Reading substitutions in a minibinder against a sea anemone Sushi domain protein

The target is a Sushi domain-containing protein from the sea anemone Nematostella vectensis, and the sequence used may be just one domain of it. The binding site lies mostly on loops, with short stretches of strand alongside.

Target sequence: MACGVLASASKASPVPYKDVKCKQYPPPAHGQIVCERRDSSKDVHCRVSCNLYYDFEFLAAPDYICSDLDGKWSTQPAALTLPWPNCKIYTRGEPVP

The starting design is a helical minibinder of 93 residues: NSPSSRRRLRRLLRLLLRRAARTRSPHRAAFLREVAREVRAAGGDSSLARRLGRLAERSRGPNRSLLLYLIEAVRAGDARLARQLVDAYAAGQ

All structures and binding effects here come from computed models of the complex, not from measurements.

The site includes the target's D55, a largely nonpolar stretch from F56 to P62, and the loop residues P77, L80, T81 and Y90. The binder meets it with helices 2, 4 and 5. Each candidate is made from the best design so far and compared with it.

The first candidate carries E34D and R37F in binder helix 2, where neither original residue has a consistent contact with the target. It scores far below the starting design, and the model cannot place it reliably. Lost contacts do not explain this, though aspartate's poor fit in helices may contribute.

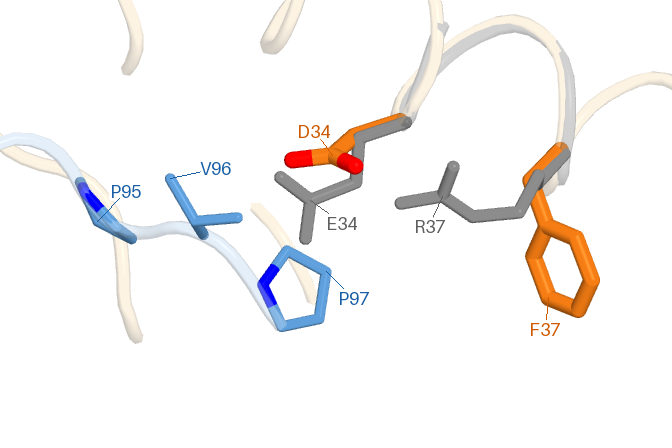
E34D and R37F, laid onto the earlier pose near target P95, V96 and P97, with old side chains gray, new ones orange and target residues blue. Throughout, dashed lines are the polar contacts of just the one model drawn; the text follows the consensus of the predictions, so the two can differ.

Next come Q84M, A88F, Y89K and Q93Y. Along binder helix 5, Q84 rests on target P77, A88 on target P62 and Y89 on target L59, while Q93 in the tail grazes target Y54 and D55. Predicted binding is much weaker, with no dependable placement. Phenylalanine may crowd a spot that suits alanine, and lysine gives up an aromatic surface, but the effects cannot be separated.

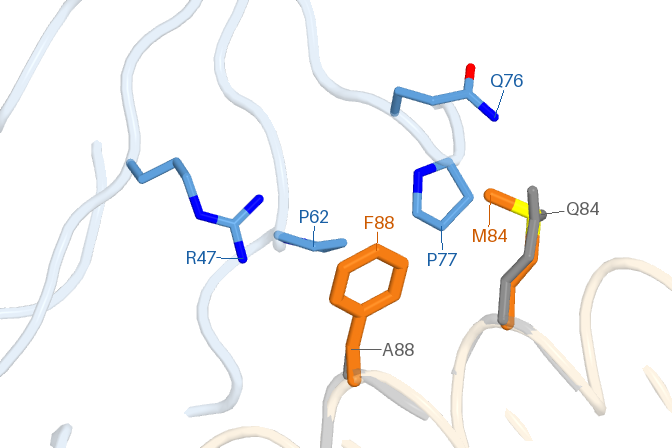
A88F and Q84M on the earlier pose, with target R47, P62, Q76 and P77.

G61L and S65G alter the approach to helix 4 and the helix itself. Binder G61 brushes target E57 and F58, and S65 hydrogen-bonds to the backbone of target L59. This candidate falls far below the start, and its position is uncertain. Glycine has no hydroxyl to make that bond, and leucine may restrict a loop that needs to turn tightly.

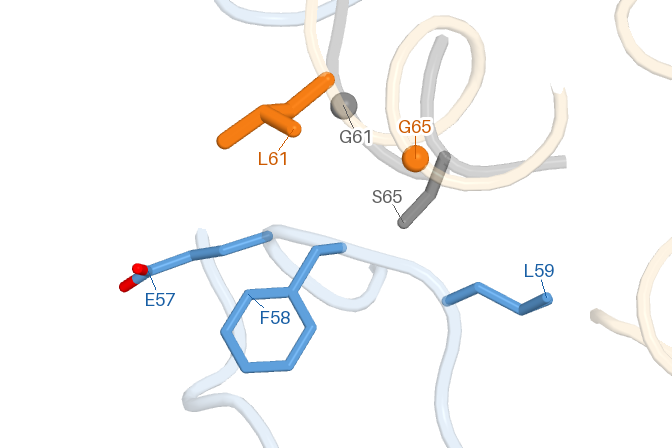
G61L and S65G beside target E57, F58 and L59.

Another pair is R58W, at a helix 3 position with no regular target contact, and Q84F, which replaces the glutamine against target P77. The candidate is predicted to bind far more weakly, and no clear complex emerges. Aromatic rings often stack well on proline, but either bulky newcomer could be hard to accommodate here.

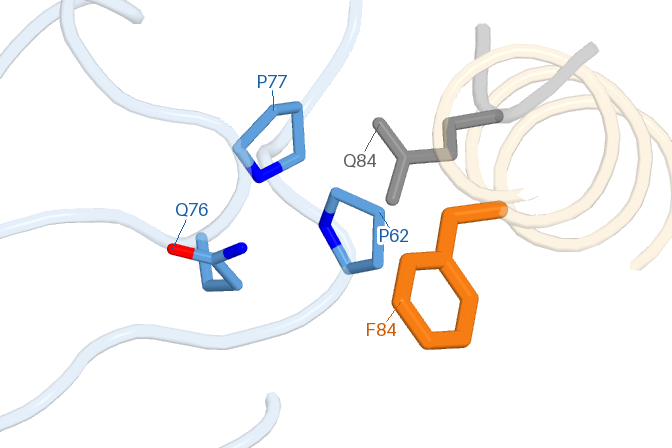
Q84F near target P62, Q76 and P77.

R28K changes the helix 2 arginine that forms a salt bridge with target D55, and S65W replaces the serine bonded to the target L59 backbone. The result scores below the start, without a trustworthy binding position. Lysine keeps the charge but lacks arginine's forked hydrogen-bonding group, and tryptophan is probably too large for a position so near the target's main chain.

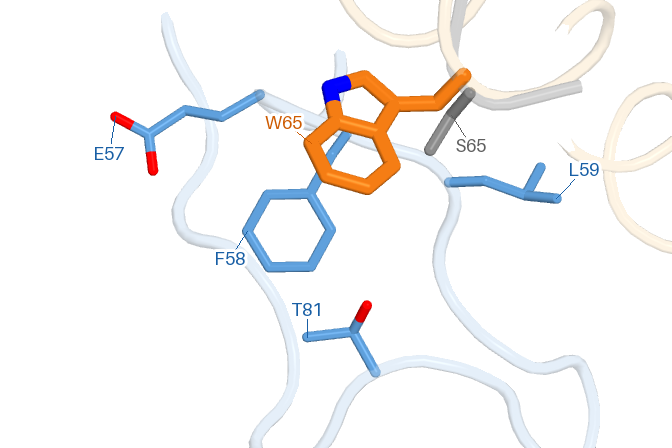
S65W with target E57, F58, L59 and T81.

The following candidate combines Y69K in helix 4 with L81W in helix 5. Binder Y69 lies against target L59 and L80 and hydrogen-bonds to both the backbone and side chain of T81, while binder L81 touches target P77. The pair is predicted to bind more tightly and becomes the best design so far. K69 loses the hydrogen bonds but still meets both leucines, presumably through its hydrocarbon stem. W81 now covers target L80 as well as P77. Broader nonpolar contact may outweigh the lost bonds, although neither substitution is tested alone.

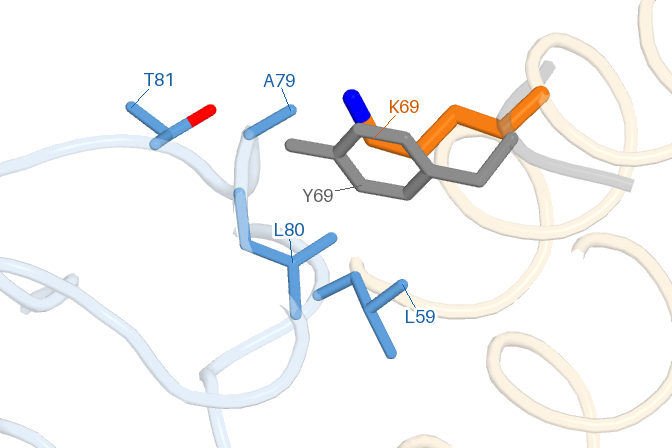
Y69K with target L59, A79, L80 and T81.

With K69 and W81 carried forward, A88M and Y89H change the binder residues that sit on target P62 and L59. The candidate scores far below the best design so far and cannot be positioned with confidence. Methionine may need more room than there is, and histidine offers leucine a smaller, more polar ring.

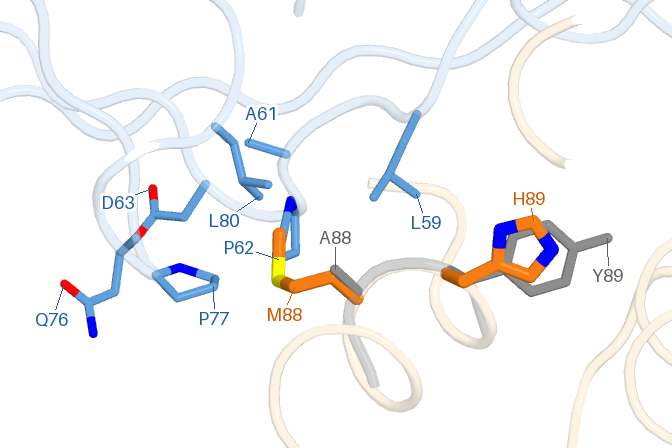
A88M and Y89H on the earlier pose, with target L59, P62, P77 and L80.

F31L, Q84E, Y89S and A91P arrive together. Binder F31 in helix 2 has no lasting target contact, Q84 and Y89 meet target P77 and L59, and A91 only skims target P62. Modelled binding is far weaker, and the arrangement is unresolved. Serine removes the ring that covers L59, and proline is likely to disrupt the end of helix 5.

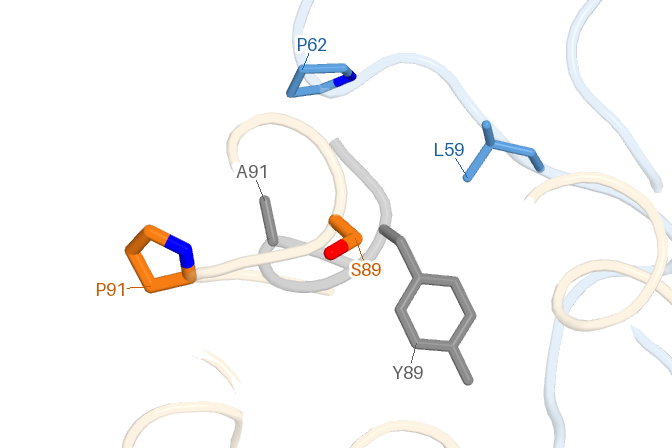
A91P and Y89S on the earlier pose, near target L59 and P62.

The next set is F31I, E34D, Q84L and L85A. The two helix 2 residues make no consistent contact, binder Q84 lies on target P77, and L85 lightly touches target L59 and L80. This too scores far below the best design so far, with no reliable fit. Little direct contact is at stake, so one possibility is that F31 and L85 help support the binder's own helices.

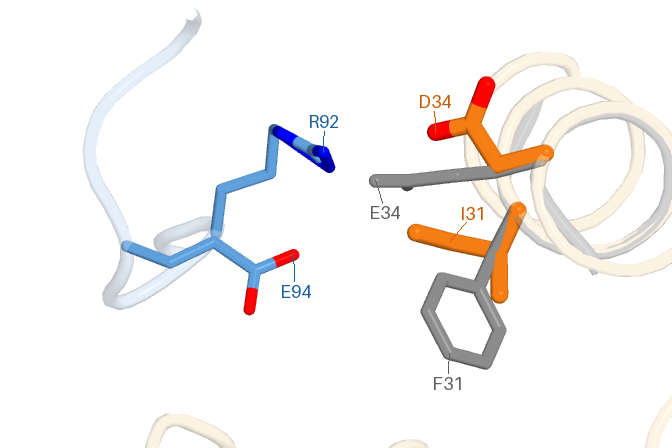
F31I and E34D on the earlier pose, near target R92 and E94.

H27V and Q93G follow. In the current model, binder H27 in helix 2 hydrogen-bonds to target D55 and leans on Y90, while Q93 brushes target S49, C50 and D55. Predicted binding is about the same, so neither substitution is kept. V27 and G93 both lack stable contact with the target, which suggests that the original contacts are dispensable.

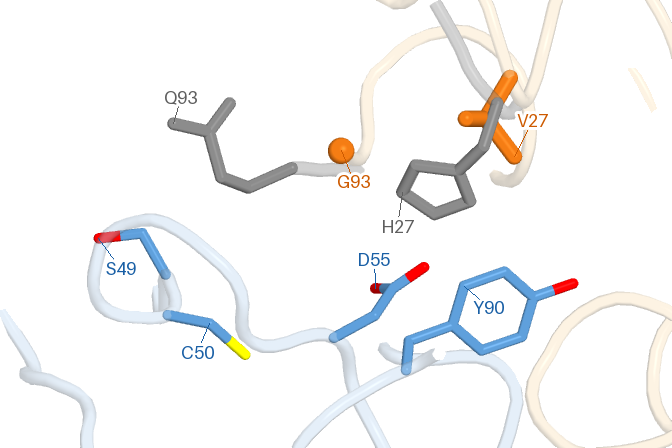
H27V and Q93G with target S49, C50, D55 and Y90.

W81Y and L85A act on neighboring turns of helix 5, where binder W81 covers target P77 and L80 and L85 just reaches L59 and L80. The variant is predicted to bind much more weakly, and the model finds no convincing placement. Shrinking both side chains may leave a gap over this patch. Since the smaller leucine serves at position 81 in the starting design, L85A is a reasonable suspect.

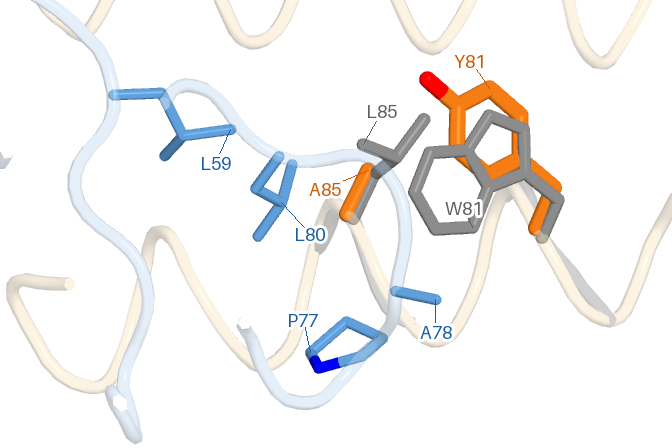
W81Y and L85A on the earlier pose, with target L59, P77, A78 and L80.

E34F replaces a binder glutamate with no regular target contact, and K69E replaces the lysine lying along target L59 and L80. Together they score below the best design so far. F34 now meets target P95, V96 and P97, binder L55 reaches target P95, and binder N63 hydrogen-bonds to target E94, but E69 loses its hold on the leucines. Glutamate has less hydrocarbon to offer than lysine or tyrosine, and the gains along the target's tail apparently do not compensate.

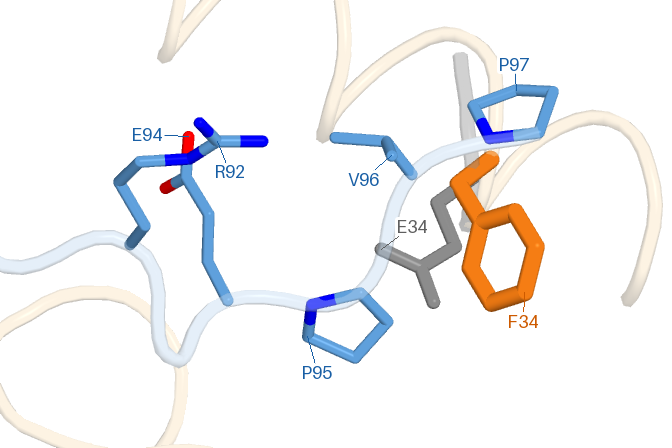
E34F with target R92, E94, P95, V96 and P97.

S59M and R60D change binder loop residues that have no sustained target contact, and they come with Q84R and A88V, over target P77 and P62. The candidate scores level with the best design so far and is not adopted. M59 stays out of contact, D60 grazes target G93, and R84 keeps the contact with P77. V88 touches target L59, P62, P77 and L80, and the binder's own P62 reaches target D55. Position 88 seems to have room for valine, though the added contacts bring no net predicted gain.

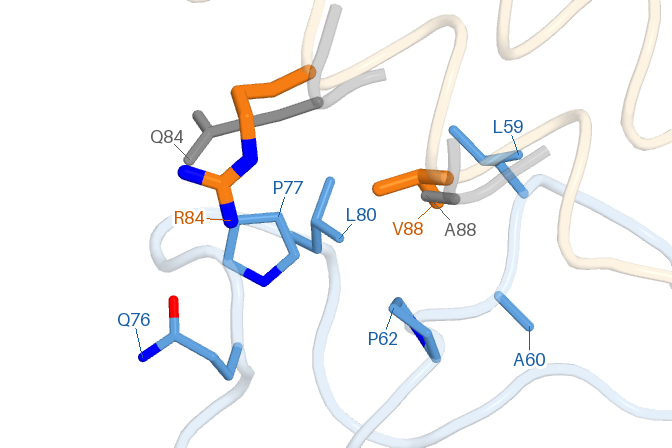
A88V and Q84R with target L59, P62, P77 and L80.

V35I, R58K, P62R and Q84A are tried next. Binder V35 and R58 have no consistent target contact, binder P62 at the start of helix 4 now rests on target F58, and Q84 meets target P77. Binding is predicted to be far weaker, with the binder's location in doubt. Arginine may be too bulky at position 62, and alanine at 84 may fall short of P77.

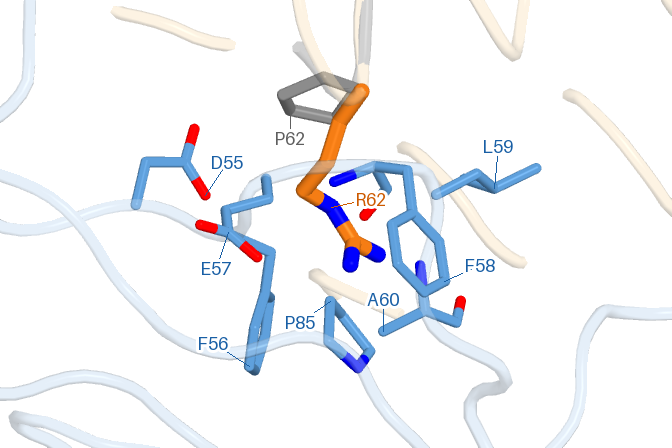
Binder P62R on the earlier pose, beside target residues D55 through A60.

F31Y in helix 2 and R60V in the loop before helix 4 both change binder residues that keep no regular contact with the target. The prediction is essentially unchanged, and both are left behind. Y31 remains out of contact, and V60 only brushes target T91 and E94. Unlike leucine and isoleucine, tyrosine preserves the ring at position 31, which may matter within the binder.

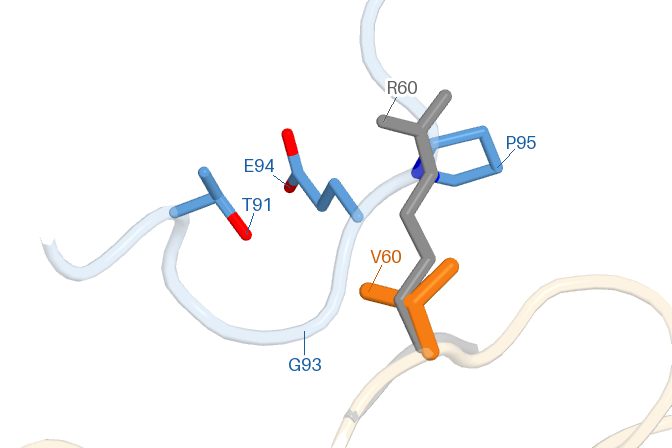
R60V near target T91, G93, E94 and P95.

Another candidate joins S46D, R58K, P62R and A88Y. Binder S46 and R58, both in helix 3, have no persistent target contact, whereas binder P62 touches target F58 and A88 touches target P62. It scores far below the best design so far, and no credible complex is modelled. Arginine at 62 and a large residue at 88 each accompany earlier losses, so crowding at either is plausible.

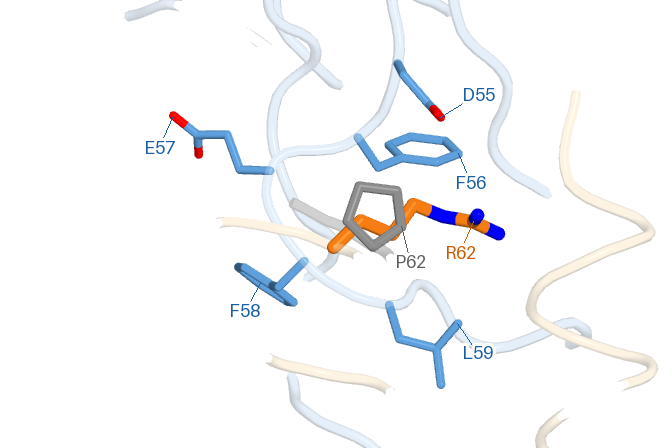
Binder P62R beside target D55, F56, E57, F58 and L59.

G53E, R58K, P62G and A91S make up the next candidate. Binder G53 and R58 in helix 3 lack consistent target contacts, binder P62 rests on target F58, and A91 skims target P62. This design is predicted to bind more tightly, and all four substitutions are kept. G62 forms a backbone-to-backbone hydrogen bond with target F56, while E53 stays out of contact, K58 grazes target G93 and S91 still skims target P62. Glycine has the backbone NH that proline lacks and, unlike arginine, no side chain to obstruct a close approach. That is a plausible source of the gain, though it is not isolated. R58K appears in both weaker and stronger candidates, so it is unlikely to decide the outcome.

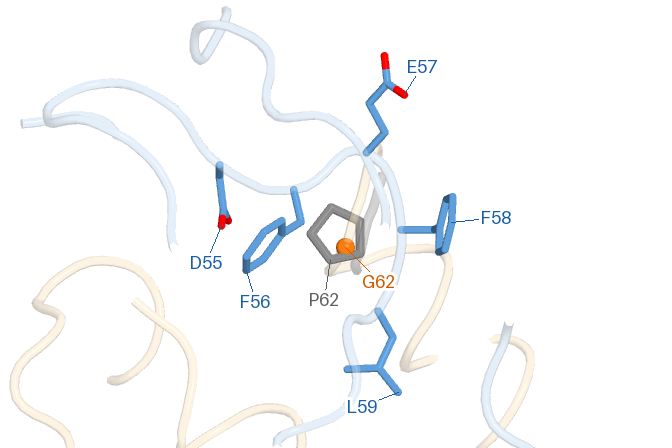
Binder P62G beside target D55, F56, E57, F58 and L59.

This is the best design overall. It carries G53E, R58K, P62G, Y69K, L81W and A91S, scores far above the start, and has a confidently predicted interface.

Final sequence: NSPSSRRRLRRLLRLLLRRAARTRSPHRAAFLREVAREVRAAGGDSSLARRLERLAEKSRGGNRSLLLKLIEAVRAGDARWARQLVDAYASGQ

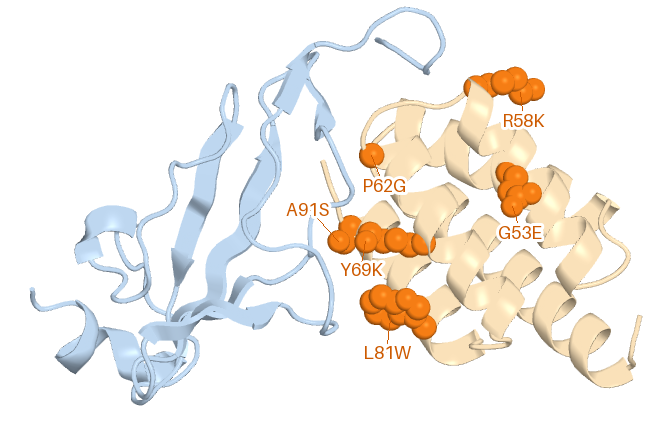
The final complex, with the target pale blue, the binder pale orange and side chains that differ from the start as orange spheres.

The predictions favor a binder that covers the target's nonpolar patch at L59, P62, P77 and L80. That means tryptophan at binder position 81, a side chain with ample hydrocarbon such as lysine at 69, tyrosine at 89, and small alanine or valine at 88. Position 84, over target P77, does best with a long polar residue, glutamine or arginine. Where helix 4 approaches the target's main chain, small residues are favored, with glycine at 62 bonding to F56 and serine at 65 bonding to L59 while touching F58. Binder R28 supplies a salt bridge to target D55, whereas H27 and Q93 appear optional.

The models argue against bulky residues at binder positions 62, 65 and 88, glutamate at 69, and losing Y89, L85 or the aromatic ring at 31. Because every candidate combines substitutions, these preferences remain inferences from the predicted pattern.